# Mutations in a minibinder against a general stress protein

The target was the general stress protein FMN-binding split barrel domain-containing protein from the Bacteroidota/Chlorobiota group.

Target sequence: MGAKHIDQMISIARAIMKEADYCFFMTHGESGEINARLMHPFEPDSEFNIWLGASPNSRKVREILHQNKVTLAFINPRSTAYVTLVGTAGLDSTAELKRKYWRSYWSDMYPGGPDTNEYVLIKVAPERIEFMNFANSALPQPYGLKPNGLQRKDGVWIEIESRDAL

Starting binder sequence: SVSEEAKEARRDLVEFIYMNKRLGNVRNPVMAQAFEEVLQFLRQNLDVSAEKAAEIMRLLQKLLDAPEGEEQGVVEEIREVIAS

Computed backbone of the complex, before any changes:
Amino acid sequence: MGAKHIDQMISIARAIMKEADYCFFMTHGESGEINARLMHPFEPDSEFNIWLGASPNSRKVREILHQNKVTLAFINPRSTAYVTLVGTAGLDSTAELKRKYWRSYWSDMYPGGPDTNEYVLIKVAPERIEFMNFANSALPQPYGLKPNGLQRKDGVWIEIESRDAL
Amino acid sequence: SVSEEAKEARRDLVEFIYMNKRLGNVRNPVMAQAFEEVLQFLRQNLDVSAEKAAEIMRLLQKLLDAPEGEEQGVVEEIREVIAS
Repeated sequence: MGAKHIDQMISIARAIMKEADYCFFMTHGESGEINARLMHPFEPDSEFNIWLGASPNSRKVREILHQNKVTLAFINPRSTAYVTLVGTAGLDSTAELKRKYWRSYWSDMYPGGPDTNEYVLIKVAPERIEFMNFANSALPQPYGLKPNGLQRKDGVWIEIESRDAL
Repeated sequence: SVSEEAKEARRDLVEFIYMNKRLGNVRNPVMAQAFEEVLQFLRQNLDVSAEKAAEIMRLLQKLLDAPEGEEQGVVEEIREVIAS
């Protein structure tokens, strides 16, 4: 029962993220601020890692190399739904992965194609997900605007039942 | 060689173009033609300056915001920047 409930929560989060399509990718700035920009991630992989394409010389890459904790925000205004994901970002230059995680229109951004050294992957390993789907009440919402939450621990998801009460 | 600032500005302009196309903001054939002309220019000019890329982005936004019937004037401004 708990595993089926967790799978349902993950499916809801994946659907919200898919419908949002874009996310704000938030990093720690050099002066202690949070910097955000819109990015077009791939759908989460089977372990819920989030893959994004970037230039290795971009500010966002410089910032994650300094402080690798990141937050992603997915907003779907059609269903009044959102997902926030907190995780750890790293770079991946593996040629096979760069070809796998490639959008054809990116040849206009990266003229050398996916093998260019001006293209790198960002991998976000998830640690915590919070989500709200106001238009879909398949999950209990005992206190109005409290989000549903999941934490990644030892390779498994654990429901966060009272986080906003703390 | 082309500066990292110019490369970044060019990539930002390409992303702006594709994001607006995916969001449905390119609403009519006049806009669509202008957006395609900019893409062709960028494909042919990998060394576009950051200043020119930023000006083109400003003009594409001006085009998206243009009142009905005023789009062609903005298209002509875009074409002038591309040609300069």

All structures and binding effects were predicted by computer rather than measured.

## 1. Glu4 to Ile and Arg43 to Asn

The variant with binder Glu4 to Ile and Arg43 to Asn was predicted to bind less strongly than the starting design, which remained the running best. In helix 1, Ile4 lost the contact that Glu4 had made with target Asn57. In helix 2, Arg43 had lain against target Asp108 in a salt bridge, whereas the neutral Asn43 offered only a hydrogen bond. Either loss could have contributed.

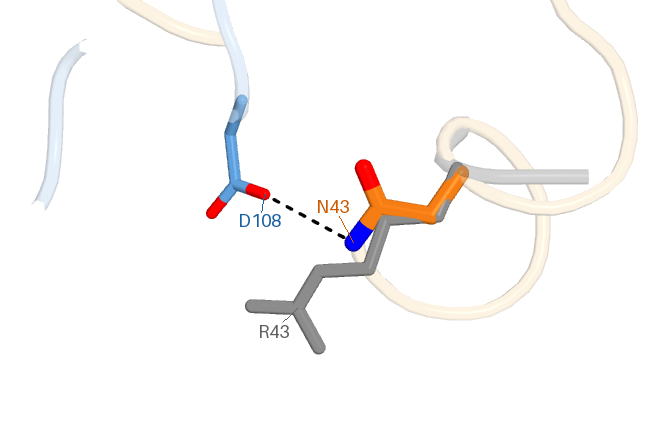
Binder Arg43 to Asn beside target Asp108, with the old side chain in gray, the new in orange and the target in blue. Only one of the repeated predictions is pictured each time, with dashes for its possible hydrogen bonds; the discussion ignores those that don't recur across predictions.

## 2. Arg11 to Lys

There was reason to expect that Arg11 to Lys, in binder helix 1, weakened binding, and it was not kept. Lysine still rested against target Met109 and Tyr110 but lost the hydrogen bond to target Ser55. Since the charge was preserved, arginine's reach and branched hydrogen-bonding group probably mattered.

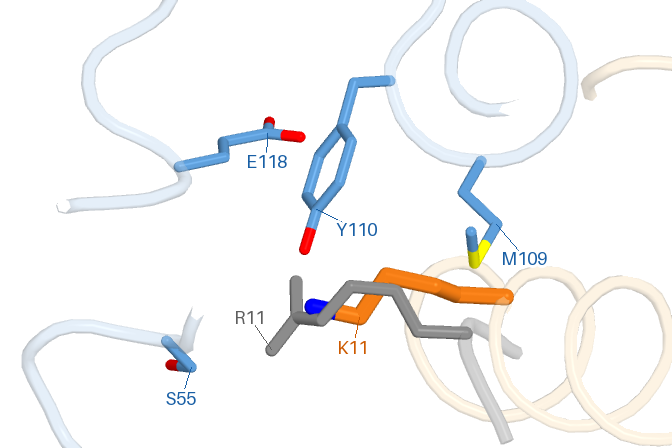
Binder Arg11 to Lys with target Ser55, Met109, Tyr110 and Glu118.

## 3. Arg43 to Asn

Given binder Arg43 to Asn alone, predicted binding was greatly diminished, and the running best stood. The salt bridge disappeared, Asn43 only grazed target Asp108, and binder Tyr18 no longer lay closely against that aspartate. The penalty exceeded that of variant 1, where Asn43 had formed a hydrogen bond, although the contacts did not explain why the added mutation at position 4 would allow this.

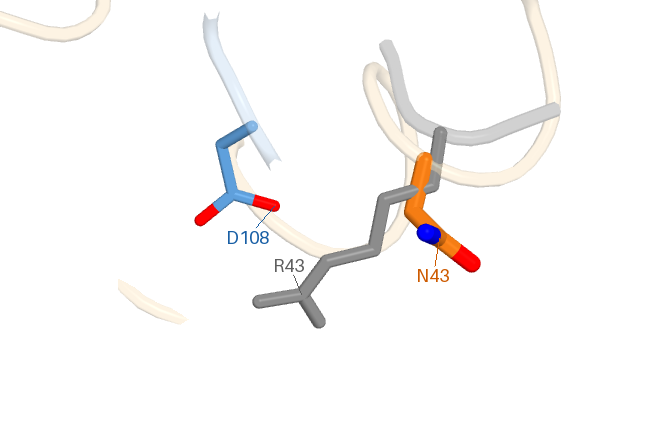
Binder Arg43 to Asn with target Asp108.

## 4. Arg10 to His and Arg43 to Thr

Binder Arg10 to His with Arg43 to Thr made predicted binding weaker, and neither was retained. Arg10, in helix 1, had donated a hydrogen bond to the backbone of target Asp108, which the shorter histidine scarcely reached. Thr43 touched the same aspartate without a salt bridge. New hydrogen bonds, from binder Arg11 to the target Met109 backbone and between binder Glu15 and target Tyr105, evidently did not compensate.

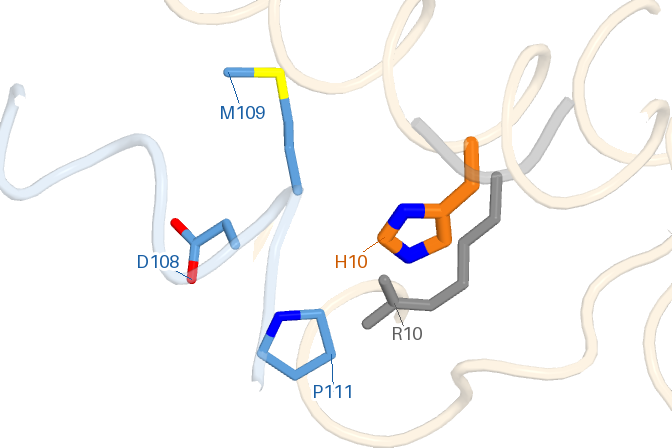
Binder Arg10 to His with target Asp108, Met109 and Pro111.

## 5. Arg43 to Ala

The binder Arg43 to Ala variant seemed, in the prediction, to bind less strongly than the running best and was set aside. Alanine made no lasting contact with the target. Like asparagine and threonine, it could not pair in charge with target Asp108, suggesting that this position benefited from a long, basic side chain.

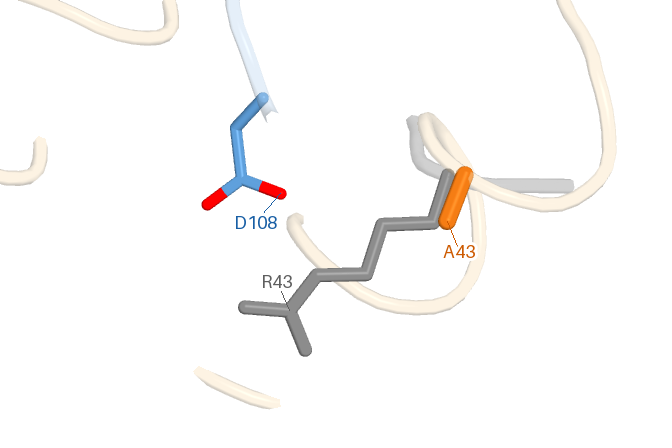
Binder Arg43 to Ala with target Asp108.

## 6. Tyr18 to Ile

Tyr18 to Ile, in binder helix 1, was expected to weaken binding and was not adopted. Tyrosine had leaned against target Tyr105 and Asp108 and hydrogen-bonded to the latter. Isoleucine kept only the Tyr105 contact, while binder Leu39 came to touch Asp108. Nonpolar bulk thus appeared to be an incomplete substitute for a ring bearing a hydroxyl.

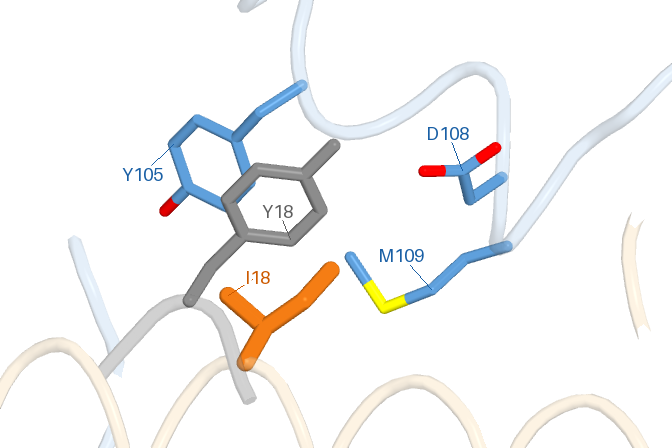
Binder Tyr18 to Ile with target Tyr105, Asp108 and Met109.

## 7. Arg10 to Val and Arg43 to Trp

Given binder Arg10 to Val and Arg43 to Trp, expected binding fell sharply, leaving the running best unchanged. The binder could not be placed reliably on the target, so no new contacts could be assigned. Both arginines had engaged target Asp108, and uncharged, hydrophobic replacements plausibly suited that acidic site poorly.

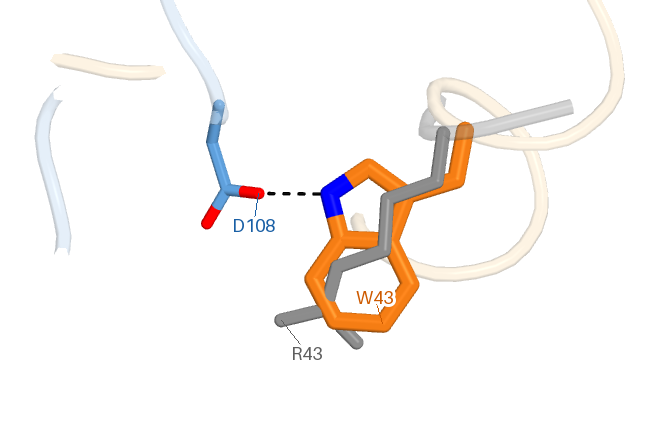
Binder Arg43 to Trp with target Asp108.

## 8. Arg10 to Gln and Arg11 to Lys

Binder Arg10 to Gln with Arg11 to Lys made computed binding much weaker, and the pair was discarded. Gln10 lost the hydrogen bond to the target Asp108 backbone, and Lys11 again lost the one to target Ser55, although binder Glu15 gained one to target Tyr105. Because Lys11 alone had cost less, the comparison suggested that Arg10 also contributed.

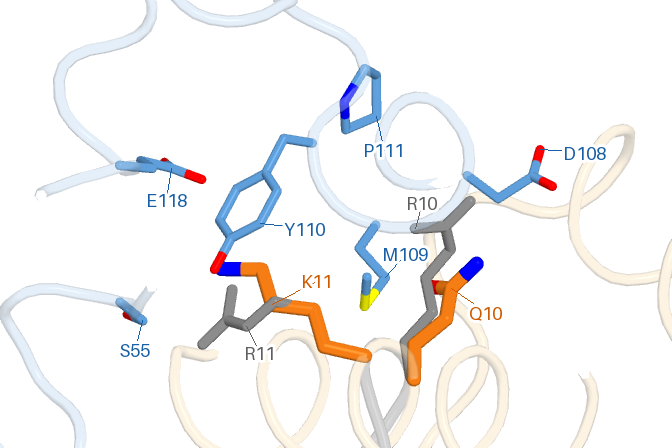
Binder Arg10 to Gln and Arg11 to Lys with target Ser55, Asp108, Met109, Tyr110, Pro111 and Glu118.

## 9. Glu4 to Lys and Tyr18 to Pro

The variant with binder Glu4 to Lys and Tyr18 to Pro was predicted to bind far less strongly than the running best and was dropped. No dependable arrangement of the complex emerged. Proline removed the ring that had met target Tyr105 and Asp108 and, lacking a backbone amide hydrogen, may have disrupted helix 1. Its effect could not be separated from the charge reversal near target Asn57.

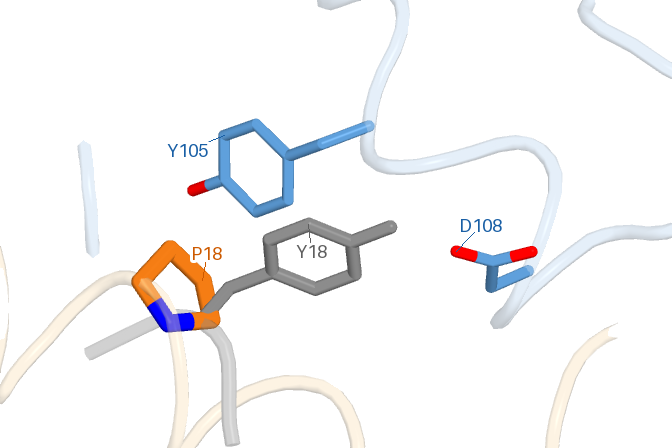
Binder Tyr18 to Pro with target Tyr105 and Asp108.

## 10. Glu4 to Phe and Lys7 to Phe

There was reason to expect much weaker binding from Glu4 to Phe and Lys7 to Phe in binder helix 1, so neither was carried forward. The rings still touched target Asn57 and Glu118, respectively, but the salt bridge from Lys7 to Glu118 was gone. This polar patch probably favored complementary charge over aromatic bulk, though neither mutation was tested alone.

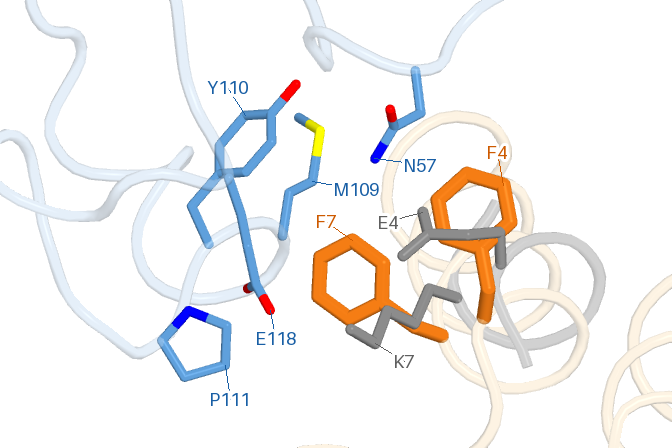
Binder Glu4 to Phe and Lys7 to Phe with target Asn57, Met109, Tyr110, Pro111 and Glu118.

## 11. Leu13 to Ala

Given Leu13 to Ala in binder helix 1, predicted binding improved, and this variant became the running best. Neither side chain made a persistent contact with the target, so contacts at this position did not explain the gain. Alanine favors helices and takes up less room, and it may have changed how helix 1 settled within the binder.

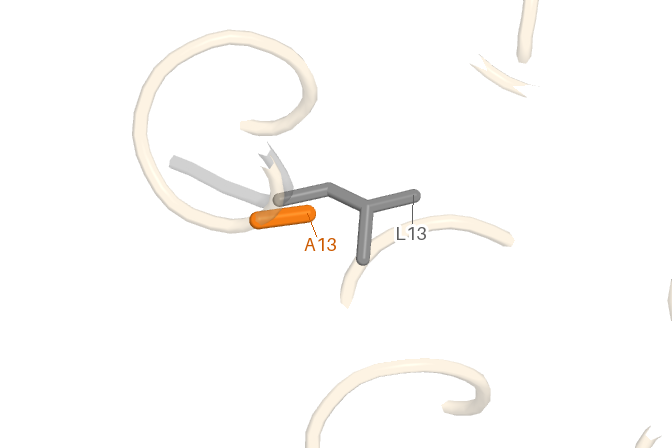
Binder Leu13 to Ala, with no target residue near enough to draw.

## 12. Glu15 to Asp and Arg22 to Tyr

Glu15 to Asp with Arg22 to Tyr, both in binder helix 1, made predicted binding weaker, and the Ala13 design remained the running best. In that design, Glu15 had hydrogen-bonded to target Tyr22 and Tyr105; the shorter aspartate kept only the contact with target Met109. The binder's new tyrosine still touched target Tyr22, exchanged target His40 for Leu38 and hydrogen-bonded to the target Ala20 backbone. Elsewhere, binder Glu8 gained a hydrogen bond to target Ser55, while binder Met19 parted from target Tyr22. The gains apparently did not offset the losses.

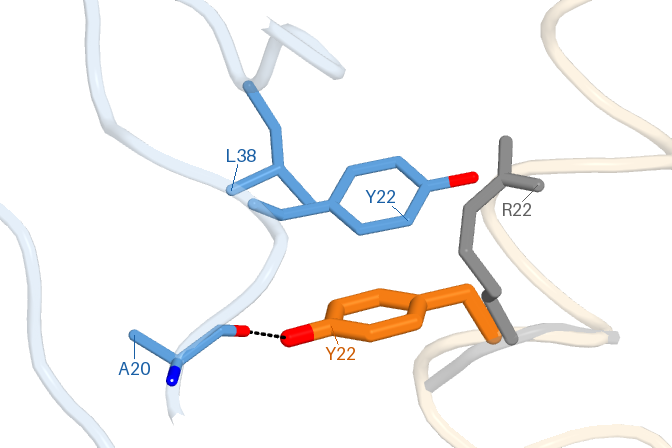
Binder Arg22 to Tyr with target Ala20, Tyr22 and Leu38, the old binder superimposed on the new pose.

## 13. Asn20 to His and Met57 to Gln

The variant with binder Asn20 to His and Met57 to Gln was predicted to bind more strongly than the running best and replaced it, keeping Ala13. Neither position 20 in helix 1 nor position 57 in helix 3 held a stable target contact before or after. Binder Leu23, however, now rested against target Tyr22. An indirect adjustment that added this hydrophobic contact may have helped, but neither mutation could be credited individually.

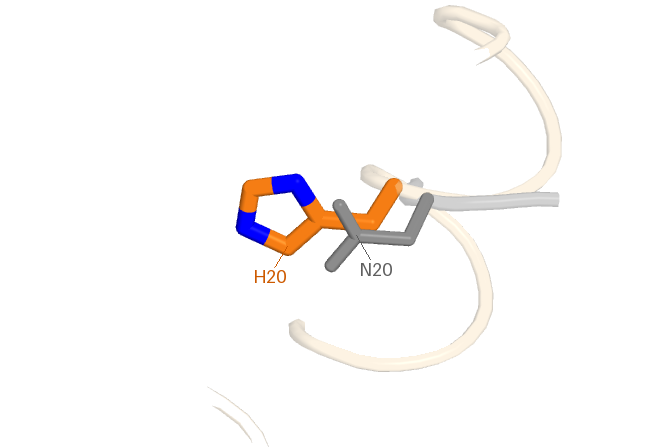
Binder Asn20 to His, with no target residue near enough to draw.

## 14. Lys7 to Asn and Arg22 to Phe

Binder Lys7 to Asn with Arg22 to Phe was expected to weaken binding greatly and was not kept. Asn7 only brushed target Glu118, where lysine had formed a salt bridge. Phe22 lay among target Tyr22, His40 and Tyr105 but lacked the salt bridge to target Asp21 and the hydrogen bond to His40 that Arg22 made in the running best. Losing charge pairs toward both ends of helix 1 was a likely cause.

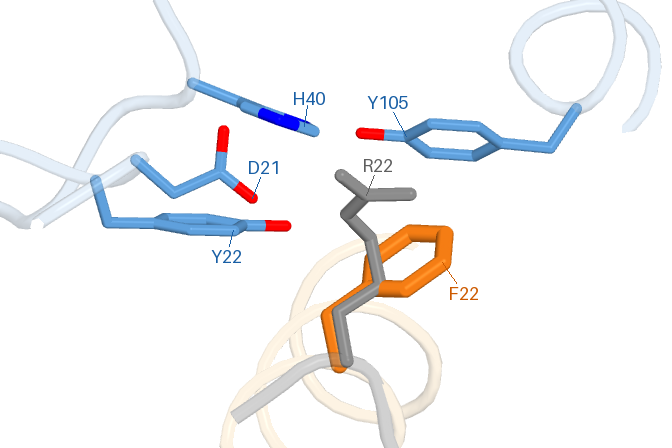
Binder Arg22 to Phe with target Asp21, Tyr22, His40 and Tyr105.

## 15. Arg11 to Val and Met19 to Asn

Given Arg11 to Val and Met19 to Asn in binder helix 1, modelled binding was greatly diminished, and the running best stood. There, Arg11 had formed a salt bridge with target Glu118 and touched target Met109 and Tyr110; valine reached only Met109. Asn19 stayed against target Leu38 but lost target Tyr22. Binder Arg22 also disengaged from target Asp21 and His40, suggesting that the shorter side chains unsettled the interface beyond their own sites.

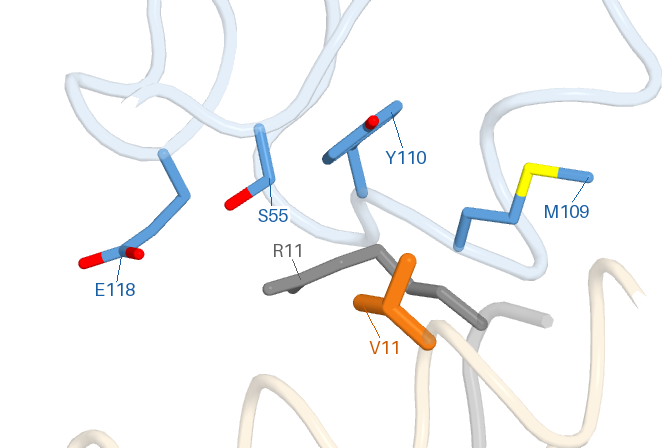
Binder Arg11 to Val with target Ser55, Met109, Tyr110 and Glu118.

## 16. Glu15 to Leu and Tyr18 to Met

Binder Glu15 to Leu with Tyr18 to Met made predicted binding much weaker, and both were discarded. The binder's placement was too uncertain for new contacts to be read. Glu15 had adjoined target Met109, and Tyr18 had supplied a hydrogen bond to target Asp108 that methionine could not donate. That loss was consistent with variant 6, although Leu15 may have shared responsibility.

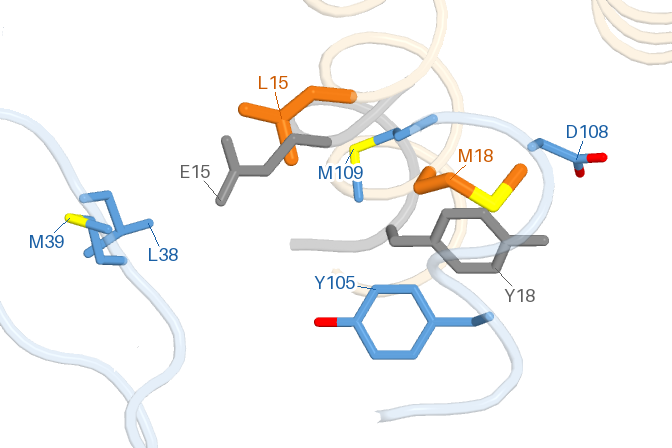
Binder Glu15 to Leu and Tyr18 to Met with target Leu38, Met39, Tyr105, Asp108 and Met109.

## 17. Arg10 to Met

The binder Arg10 to Met variant seemed, as modelled, to bind far less strongly than the running best and was set aside. Methionine hardly met target Asp108 and could not donate a hydrogen bond to its backbone. This single mutation indicated that a long, flexible side chain was insufficient, and that arginine's charged, hydrogen-bonding tip probably mattered.

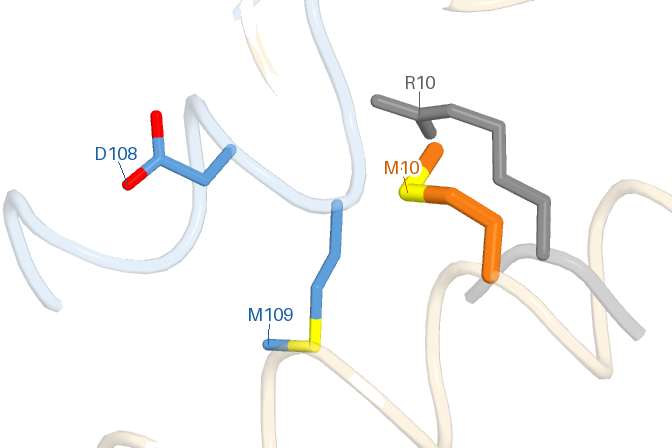
Binder Arg10 to Met with target Asp108 and Met109.

## 18. Leu23 to Pro and Ile56 to Leu

Binder Leu23 to Pro with Ile56 to Leu was expected to make binding neither appreciably stronger nor weaker, so the running best was retained. Pro23, in helix 1, lost the contact with target Tyr22, while position 56 in helix 3 still had no lasting target contact. Binder Arg22 also separated from target His40. These losses may have been balanced as binder Glu4 settled against target Asn57, binder Glu8 formed a salt bridge with target Lys60, and binder Glu15 hydrogen-bonded to target Tyr22.

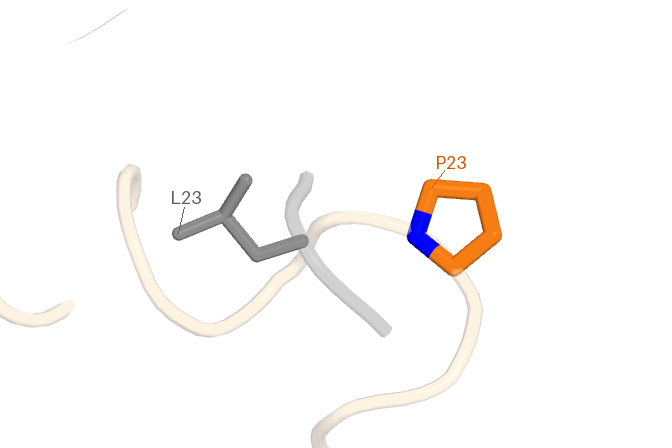
Binder Leu23 to Pro, with the old binder superimposed on the new pose and no target residue near enough to draw.

## Final design

The best design overall was variant 13, carrying Leu13 to Ala, Asn20 to His and Met57 to Gln. It was predicted to bind far better than the starting design, and its interface was modelled with confidence.

Final binder sequence: SVSEEAKEARRDAVEFIYMHKRLGNVRNPVMAQAFEEVLQFLRQNLDVSAEKAAEIQRLLQKLLDAPEGEEQGVVEEIREVIAS

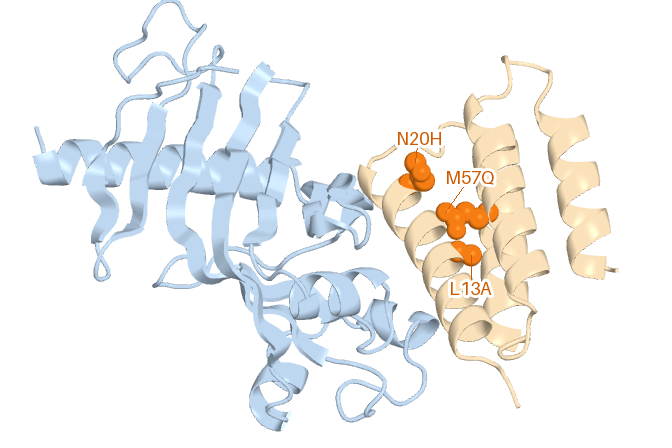
The final complex, with the target in pale blue, the binder in pale orange and the side chains that differ from the start as orange spheres.

## What the target favored

The predictions favored a binder that surrounded target Asp108 with hydrogen-bond donors and positive charge: Arg10 at its backbone, Tyr18 in a hydrogen bond and Arg43 in a salt bridge. Binder Arg11, beside target Met109, Tyr110 and Glu118, was preferred even over lysine. Single mutations supported each of these choices.

Paired mutations gave less direct support for basic binder residues at positions 7 and 22, facing target Glu118 and Asp21, for glutamate at position 15, and for a long nonpolar residue at position 19 against target Tyr22 and Leu38. Binder Val14 and Leu46 supplied nonpolar contacts with target Met109 and Pro111, respectively, but were never varied.

The predictions disfavored shortening or neutralizing the basic interface residues, exchanging them for aromatic rings, or replacing binder Tyr18 with a nonpolar residue. The only predicted gains came from leaving the contacting side chains intact and mutating positions that did not themselves engage the target.